The starting design was a 65-residue minibinder set against the ChsH2 C-terminal OB-fold domain-containing protein from Myxococcia. Every structure and binding outcome described here came from prediction, and none from measurement.

Target sequence: MSSRANDENGDEANEPVTLLRTPISLDYDYSAGQSASLFLRAIAEGKLLGQRCPVDGRVYFPSRGACPQHGVTFGDEVVELPDKGTIVTFSIVRVPAESIPLELPYVTVNVLLDGADTILMHVLDAKLEDVHMGMRVQAVWKPKAEWTTSTGNIIYFQPIDEPDADYDSYKEHI

Starting design: HEERDPDGRRAIPVDMEYYRPDPETGEPLPAPVEATFYVPDDSLESFFEALGLAEQLANRLLRER

Predicted starting complex, target first:
């Protein structure tokens, strides 16, 4: 009587764990620092301030402290942006979050503000069936007396009565 | 410059349905990206930042340009 046990015998070591470093860690660096300084200070005063890269002229909003393409610290040029923009993508979220005081389901949107070259995430007040990419939107603000250092000074964006933006106008920002 | 989130930071599971255009035509893709990501929930800023990165990861994995 012979046994076929060689392939599984007890000298099997644990498989080596291959640790995959996700690119998410590297992508996080600038957002945390920038949000705590320029963006939050400005929004506490009801202003949306972007920073222009001194090399290529692109307006980064929210600003990340340095131009990611050129590695230079943003200089003195600050650009005040309107609170109107275009939805380039959106998500429906069906799970409550303590930081989101909205009823489920809620819609998160990526908004390209007029004059900006990067996007801002926020929430949208609209019926789900009405939400679409290219939608023109504008911020709705809390009363000034309630403003703090928070993106929540904007309660949500809402649709405005303008034609949808052409895809070519926001295609490069997705 | 490296970012290090504390490992003890609480994260919540977020089920998302991410809608985006067909990158070639601009027309809506027929189905959203459905995914669950664990994101921090200690401030609105942290929540939005993490969710935005999850969406960008989905874009990368699906090769839309």
């Amino acid at each position: 009587m012979s046994s076929r046990a060689n392939d599984e015998n007890g000298d099997e070591a644990n498989e080596p764990v291959t640790l995959l470093r996700t690119p998410i860690s590297l992508d996080y660096d600038y957002s945390a620092g920038q949000s705590a300084s320029l963006f939050l200070r400005a929004i506490a005063e009801g202003k949306l301030l972007g920073q222009r890269c001194p090399v290529d002229g692109r307006v980064y909003f929210p600003s990340r402290g340095a131009c990611p393409q050129h590695g230079v610290t943003f200089g003195d040029e600050v650009v005040e942006l309107p609170d109107k923009g275009t939805i380039v993508t959106f998500s429906i979220v069906r799970v409550p979050a303590e930081s989101i005081p909205l009823e489920l389901p809620y819609v998160t949107v990526n908004v390209l503000l007029d004059g900006a070259d990067t996007i801002l995430m926020h929430v949208l007040d609209a019926k789900l069936e009405d939400v679409h990419m290219g939608m023109r939107v504008q911020a709705v603000w809390k009363p000034k007396a309630e403003w703090t250092t928070s993106t929540g000074n904007i309660i949500y964006f809402q649709p405005i009565d303008e034609p949808d933006a052409d895809y070519d106008s926001y295609k490069e920002h997705i | 410059h490296e970012e290090r989130d504390p490992d003890g930071r609480r994260a919540i599971p977020v089920d998302m349905e991410y809608y985006r255009p067909d990158p070639e035509t601009g027309e809506p893709l027929p189905a959203p990206v459905e995914a669950t990501f664990y994101v921090p929930d200690d401030s609105l800023e942290s929540f939005f930042e993490a969710l935005g990165l999850a969406e960008q990861l989905a874009n990368r994995l699906l090769r839309e340009r």

The binder's first strand paired with a target strand, its Glu17 and Tyr19 making backbone hydrogen bonds to the target's Ile92 and Phe90. Its helix laid Leu44, Phe47, Phe48 and Leu51 across a largely nonpolar surface that included the target's Ile100, Met121 and Thr151. Each mutant was built on the best design so far, the incumbent, and carried two mutations.

Next to the starting design, the mutant with proline 23 to tyrosine and phenylalanine 47 to serine was predicted to bind worse. Tyr23 kept the backbone hydrogen bond to the target's Tyr167 and added contact with Lys171. Serine, small and polar, lost the ring's packing on the target's Ala97 and Ile100, and the binder shifted.

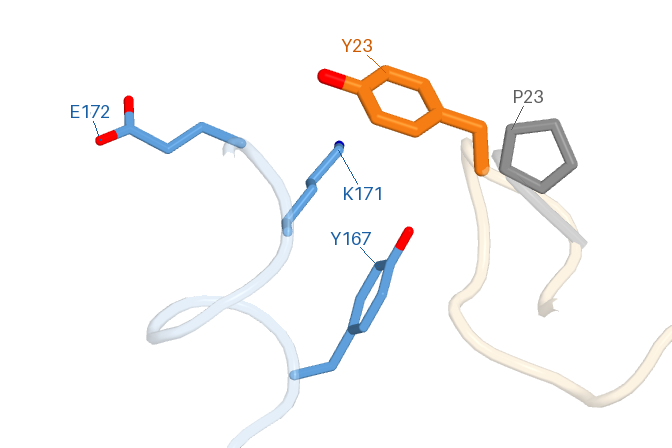
Proline 23 to tyrosine near the target's Tyr167 and Lys171, with the old side chain gray, the new one orange and target residues blue. Dashes in these pictures mark polar contacts in a single prediction; the description keeps to bonds found in a majority of the models.

For glutamate 17 to valine with glutamate 45 to isoleucine, the computed verdict was strongly destabilizing for binding. Glu17 had formed a salt bridge with the target's Arg94, and Glu45 had hydrogen-bonded to the target's Ser150 and Thr151. Hydrocarbon side chains can do neither, though the mutant's placement was too uncertain to read new contacts.

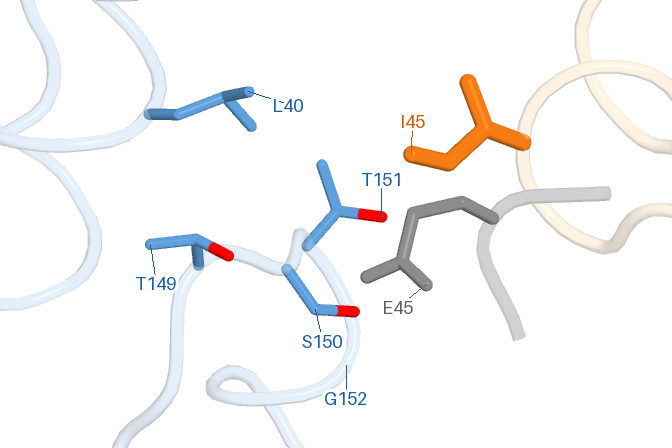
Glutamate 45 to isoleucine near the target's Leu40, Ser150 and Thr151.

With isoleucine 12 to asparagine and tyrosine 18 to phenylalanine, predicted affinity went sharply down. Polar Asn12 gave up contact with the target's Ala97, while the ring at 18, now without its hydroxyl, moved from the target's Thr89 to Ser91. The binder's Asp15 and Asp41 also lost contacts, suggesting wider loosening.

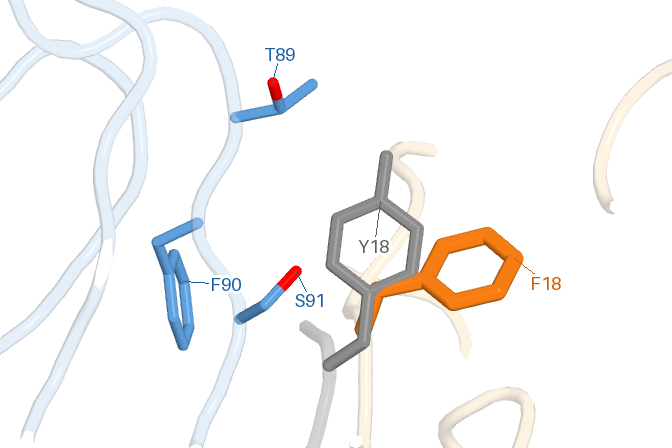
Tyrosine 18 to phenylalanine beside the target's Thr89, Phe90 and Ser91.

Judged against the incumbent, methionine 16 to phenylalanine with leucine 53 to glutamine conferred greatly improved predicted binding. Like methionine, Phe16 only brushed the target's Ser91 and Ile92, though it also reached Val93. Gln53 grazed the target's Leu26 and Tyr28, where leucine had held no lasting contact. Such light touches hardly explained the gain. Both mutations were carried forward in the new incumbent.

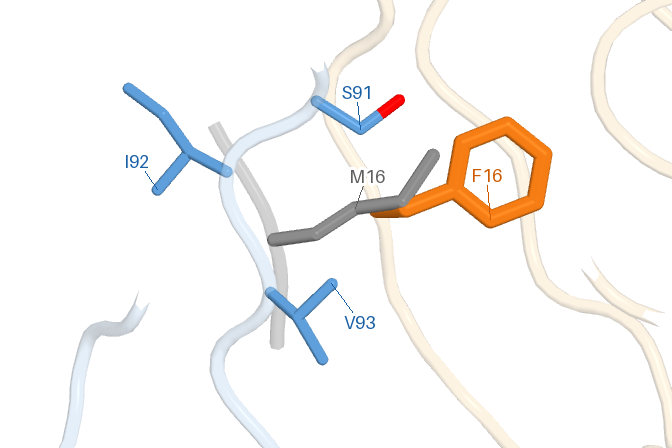
Methionine 16 to phenylalanine beside the target's Ser91, Ile92 and Val93.

If phenylalanine 47 to arginine and glutamine 53 to glutamate were made, binding was expected to be much poorer. Arg47 still touched the target's Ala97 and hydrogen-bonded to Ser99, but left Ile100, and Glu53 lost its light contacts. A charged group was probably a poor substitute for a ring on this nonpolar patch.

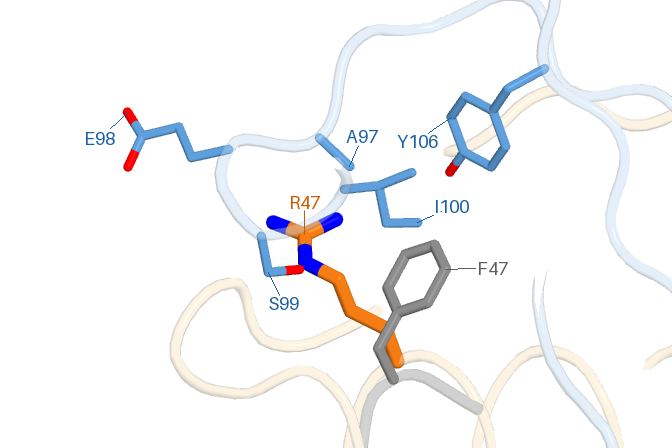
Phenylalanine 47 to arginine near the target's Ala97, Ser99 and Ile100.

Alanine 35 to leucine and glutamate 45 to glutamine together compromised predicted affinity. Leu35 lost alanine's faint contact with the target's Leu20, Gln45 kept neither hydrogen bond to the target's Ser150 and Thr151, and the binder moved. Glutamine is close to glutamate in shape, so those bonds may have depended on the carboxylate, a stronger acceptor.

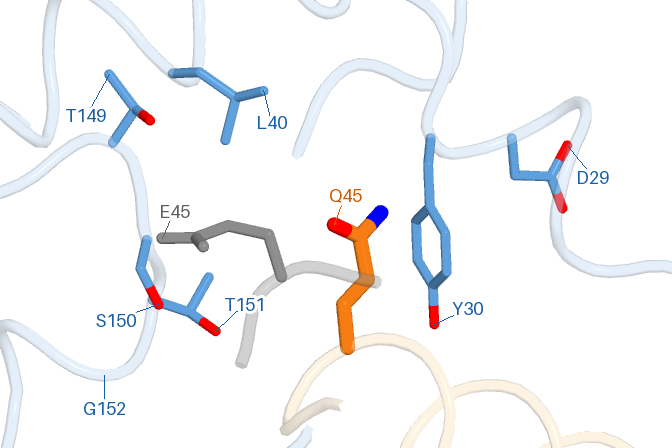
Glutamate 45 to glutamine near the target's Ser150 and Thr151.

Beside the incumbent, the mutant with threonine 36 to tyrosine and phenylalanine 48 to leucine was predicted to bind far worse. In a shifted pose, Tyr36 lost threonine's packing on the target's Pro23 and its backbone pairing with Ile24. The smaller Leu48 retained the target's Met121 and His122 but no longer reached Ile100, Val123 or Thr151. Both strand and helix had lost contact.

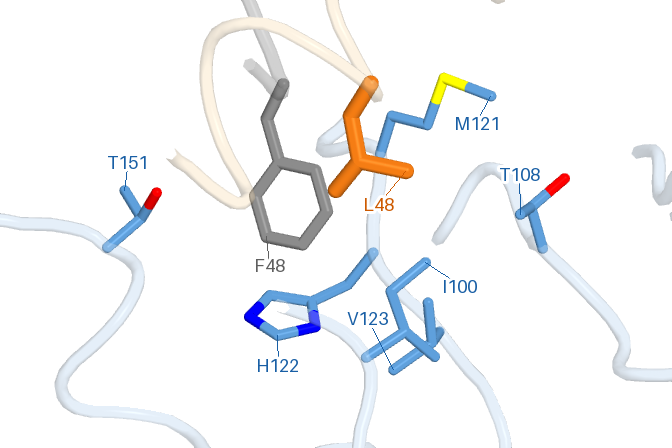
Phenylalanine 48 to leucine among the target's Ile100, Met121, His122, Val123 and Thr151.

For glutamate 49 to alanine with leucine 51 to valine, the modelled verdict was destabilizing for binding. Alanine removed a salt bridge that the incumbent made with the target's Arg64. Valine, one carbon shorter than leucine, kept the target's Met121 but lost Thr108, and the binder settled differently.

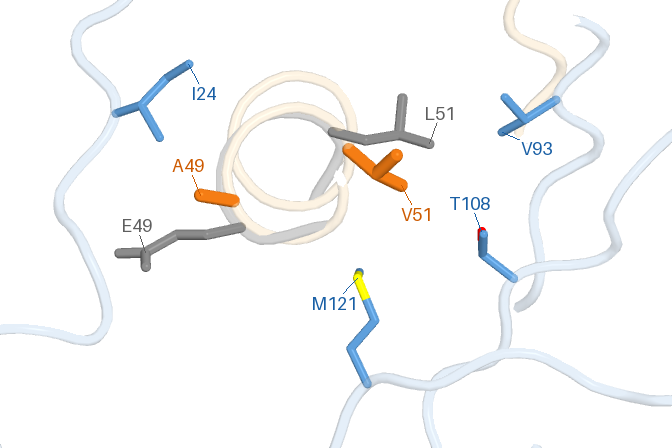
Leucine 51 to valine and glutamate 49 to alanine, with the target's Thr108 and Met121 and the old binder overlaid on the new pose.

With proline 32 to leucine and serine 46 to alanine, predicted affinity went down. Neither original residue had a persistent contact. Leu32 skimmed the target's Val17 and Thr18, and Ala46 its Tyr28 and Ser31. The cost may have lain in the accompanying shift, which broke the backbone bond from the binder's Pro23 to the target's Tyr167.

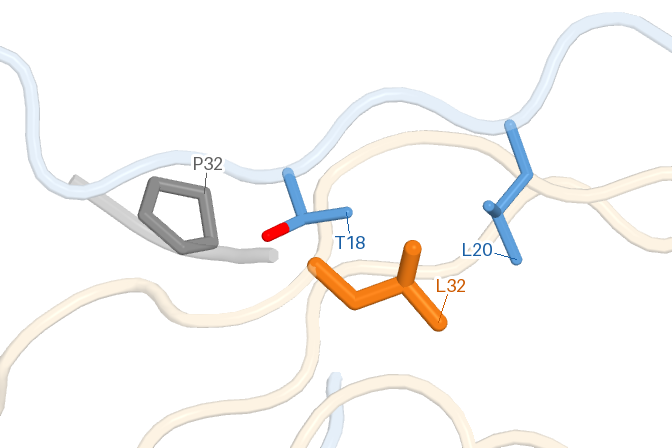
Proline 32 to leucine near the target's Thr18 and Leu20, with the old binder overlaid on the new pose.

Judged against the incumbent, proline 30 to valine with proline 32 to aspartate conferred improved predicted binding. Both prolines had been out of steady contact; Val30 remained so, and Asp32 only grazed the target's Val17 to Leu19. The binder shifted, however, and its Glu34 and Thr36 gained backbone hydrogen bonds to the target's Thr22. Proline restricts the backbone and lacks an amide hydrogen, so removing two may have helped this second strand pair. This mutant became the incumbent.

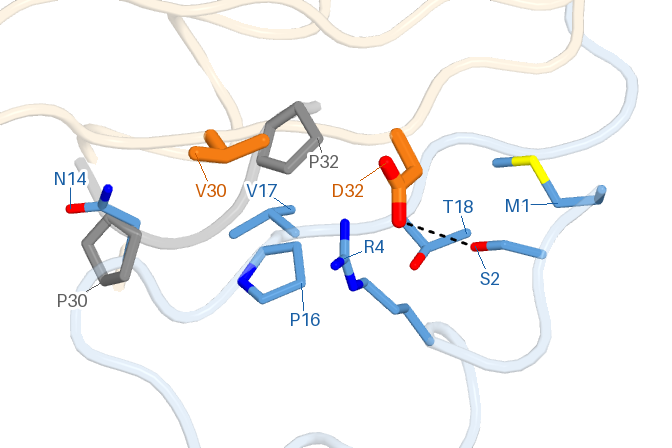
Proline 32 to aspartate and proline 30 to valine near the target's Pro16, Val17 and Thr18, with the old binder overlaid on the new pose.

If leucine 44 to aspartate and serine 46 to alanine were made, binding was expected to be poorer. Asp44 hydrogen-bonded to the target's Ser99 but lost leucine's packing on Ile100 and Thr151. Ala46 exchanged faint contacts for packing on the target's Tyr28. The new contacts seemingly did not repay the lost nonpolar cover.

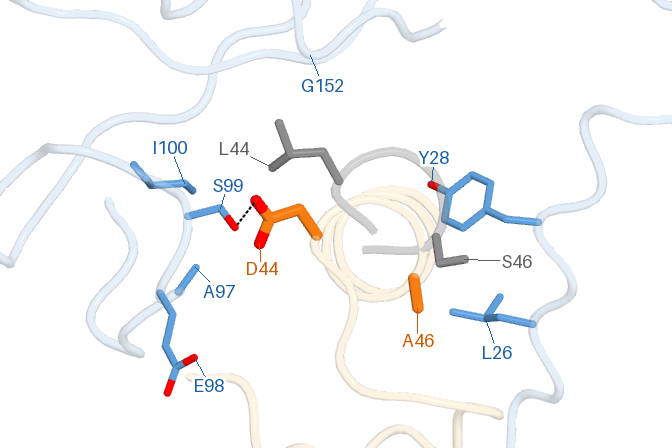
Leucine 44 to aspartate and serine 46 to alanine near the target's Tyr28, Ser99 and Ile100.

Valine 30 to proline and glutamate 34 to tyrosine severely compromised predicted affinity. Position 30 still made no steady contact, while Tyr34 lost the backbone bond to the target's Thr22 and merely brushed Leu19 and Leu20. As the binder shifted, its Tyr38 also came unpaired from the target's Ile24 and Leu26, suggesting that the second strand had peeled away.

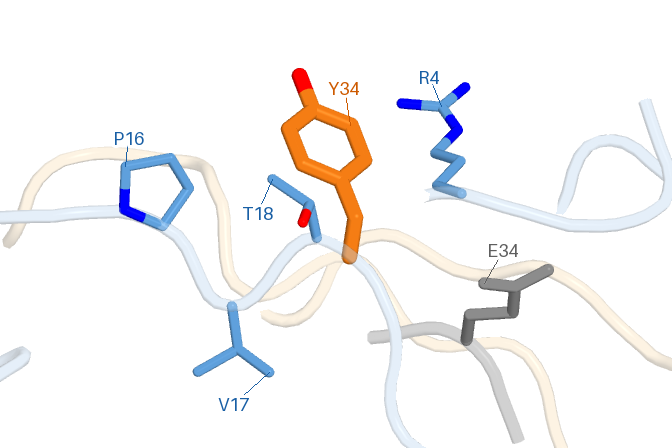
Glutamate 34 to tyrosine near the target's Pro16, Val17 and Thr18, with the old binder overlaid on the new pose.

Next to the incumbent, the mutant with tyrosine 18 to tryptophan and valine 30 to threonine was predicted to bind worse. Trp18 stayed on the target's Thr89, and Thr30 picked up Asn14. These contacts did not explain the decline, although the binder's Glu34 and Glu45 each lost an interaction.

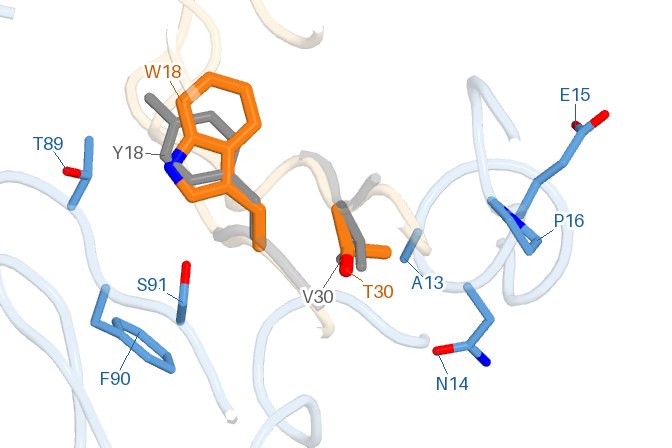
Tyrosine 18 to tryptophan and valine 30 to threonine, with the target's Thr89 and Asn14.

For phenylalanine 16 to leucine with aspartate 22 to alanine, the computed verdict was neutral for binding, and the incumbent stayed. Leu16 packed on the target's Ser91 and Val93, as Phe16 by then did, so an aromatic ring appeared unnecessary. Ala22 kept the bond to the target's Tyr167, which used the binder's backbone.

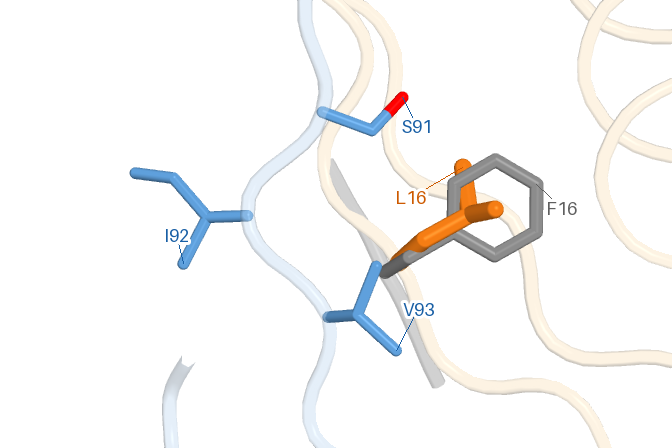
Phenylalanine 16 to leucine beside the target's Ser91 and Val93.

With tyrosine 38 to tryptophan and leucine 44 to proline, predicted affinity went down. Trp38 kept the target's Ser25 but lost Pro23 and the backbone bonds to Ile24 and Leu26, perhaps because its larger ring disturbed the pairing. Pro44, like Asp44 earlier, failed to reach the target's Ile100.

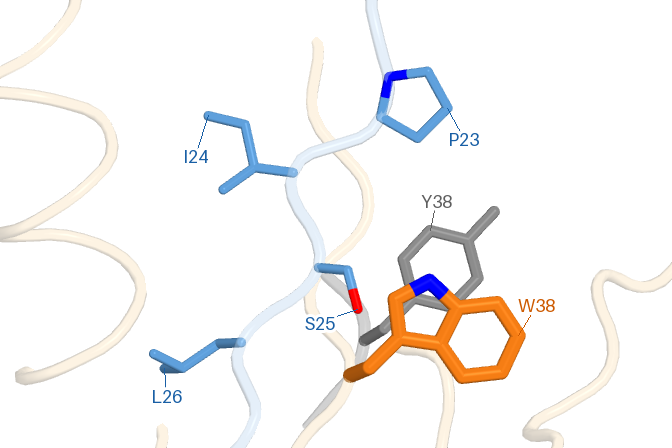
Tyrosine 38 to tryptophan along the target's Pro23, Ile24, Ser25 and Leu26.

Judged against the incumbent, glutamate 34 to tyrosine with phenylalanine 37 to alanine conferred essentially no change in predicted binding, and neither was kept. Tyr34 lost the bond to the target's Thr22, and Ala37 lost the ring's packing on Ile24. That Tyr34 was tolerated here suggested that restoring Pro30 had contributed to the earlier large drop.

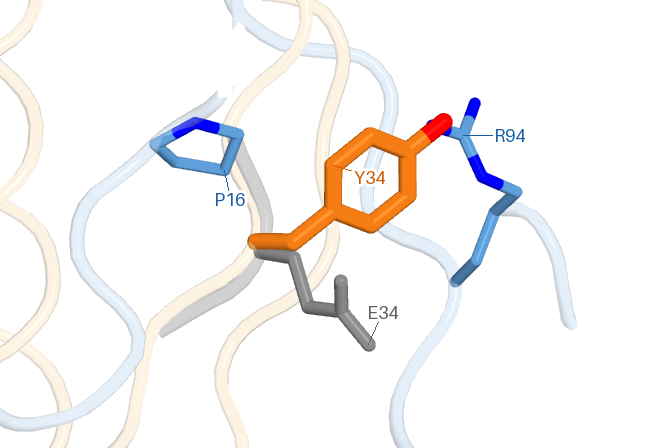
Glutamate 34 to tyrosine with the target's Pro16 and Arg94, and the old binder overlaid on the new pose.

If tyrosine 18 to arginine and leucine 61 to tryptophan were made, binding was expected to be poorer. Arg18 still lay on the target's Thr89, and bulky Trp61 packed on Leu20, where leucine had grazed Thr18 and Leu19. The cause was unclear, though the binder's Glu34, Pro40 and Glu45 lost contacts.

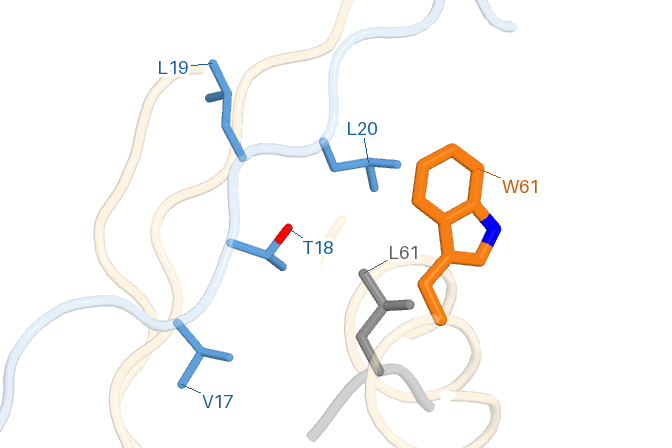
Leucine 61 to tryptophan near the target's Thr18, Leu19 and Leu20.

Glutamate 34 to asparagine and phenylalanine 47 to serine compromised predicted affinity. Asn34 only skimmed the target's Thr18 to Leu20, and both it and the binder's Thr36 lost their bonds to the target's Thr22. Ser47 again lost the target's Ala97 and Ile100, reinforcing the case for a large nonpolar residue there.

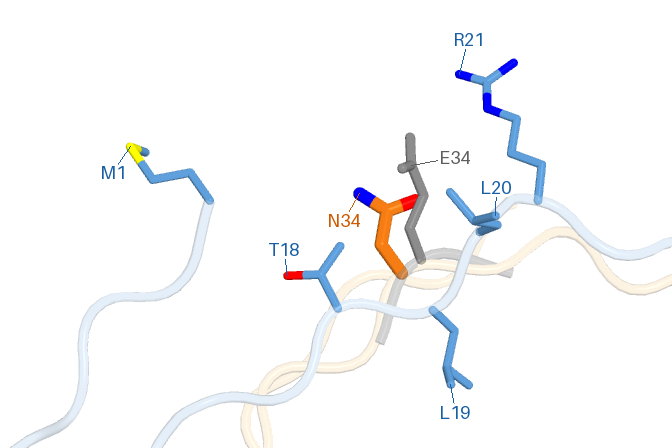
Glutamate 34 to asparagine near the target's Thr18, Leu19 and Leu20.

The best design overall carried methionine 16 to phenylalanine, leucine 53 to glutamine, proline 30 to valine and proline 32 to aspartate. It was predicted to bind far better than the start, with a confidently modelled interface.

Final design: HEERDPDGRRAIPVDFEYYRPDPETGEPLVADVEATFYVPDDSLESFFEALGQAEQLANRLLRER

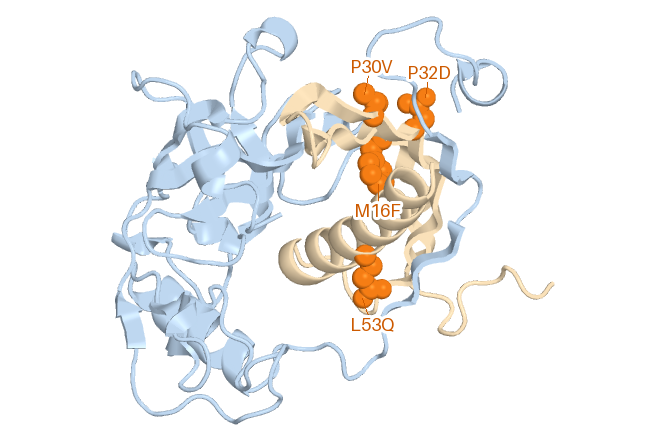
The final complex, with the target pale blue, the binder pale orange and side chains that differ from the start as orange spheres.

Since mutations came in pairs, preferences at single positions remained inferences. The predictions favored a binder that paired with two target strands, at Phe90 to Arg94 and at Thr22 to Leu26. On the binder's first strand, they favored phenylalanine or leucine at 16, tyrosine at 18, and Glu17 facing the target's Arg94. On its second, they favored Thr36, Tyr38 and freedom from proline at 30 and 32.

Along the binder's helix, the predictions favored large nonpolar side chains: Leu44 and Phe47 over the target's Ile100, and Phe48 and Leu51 over its Met121. They also favored a carboxylate at binder position 45 for the target's Ser150 and Thr151. The changes to avoid were smaller or charged replacements for those four nonpolar residues, and larger rings at binder positions 36 and 38, where the strands met.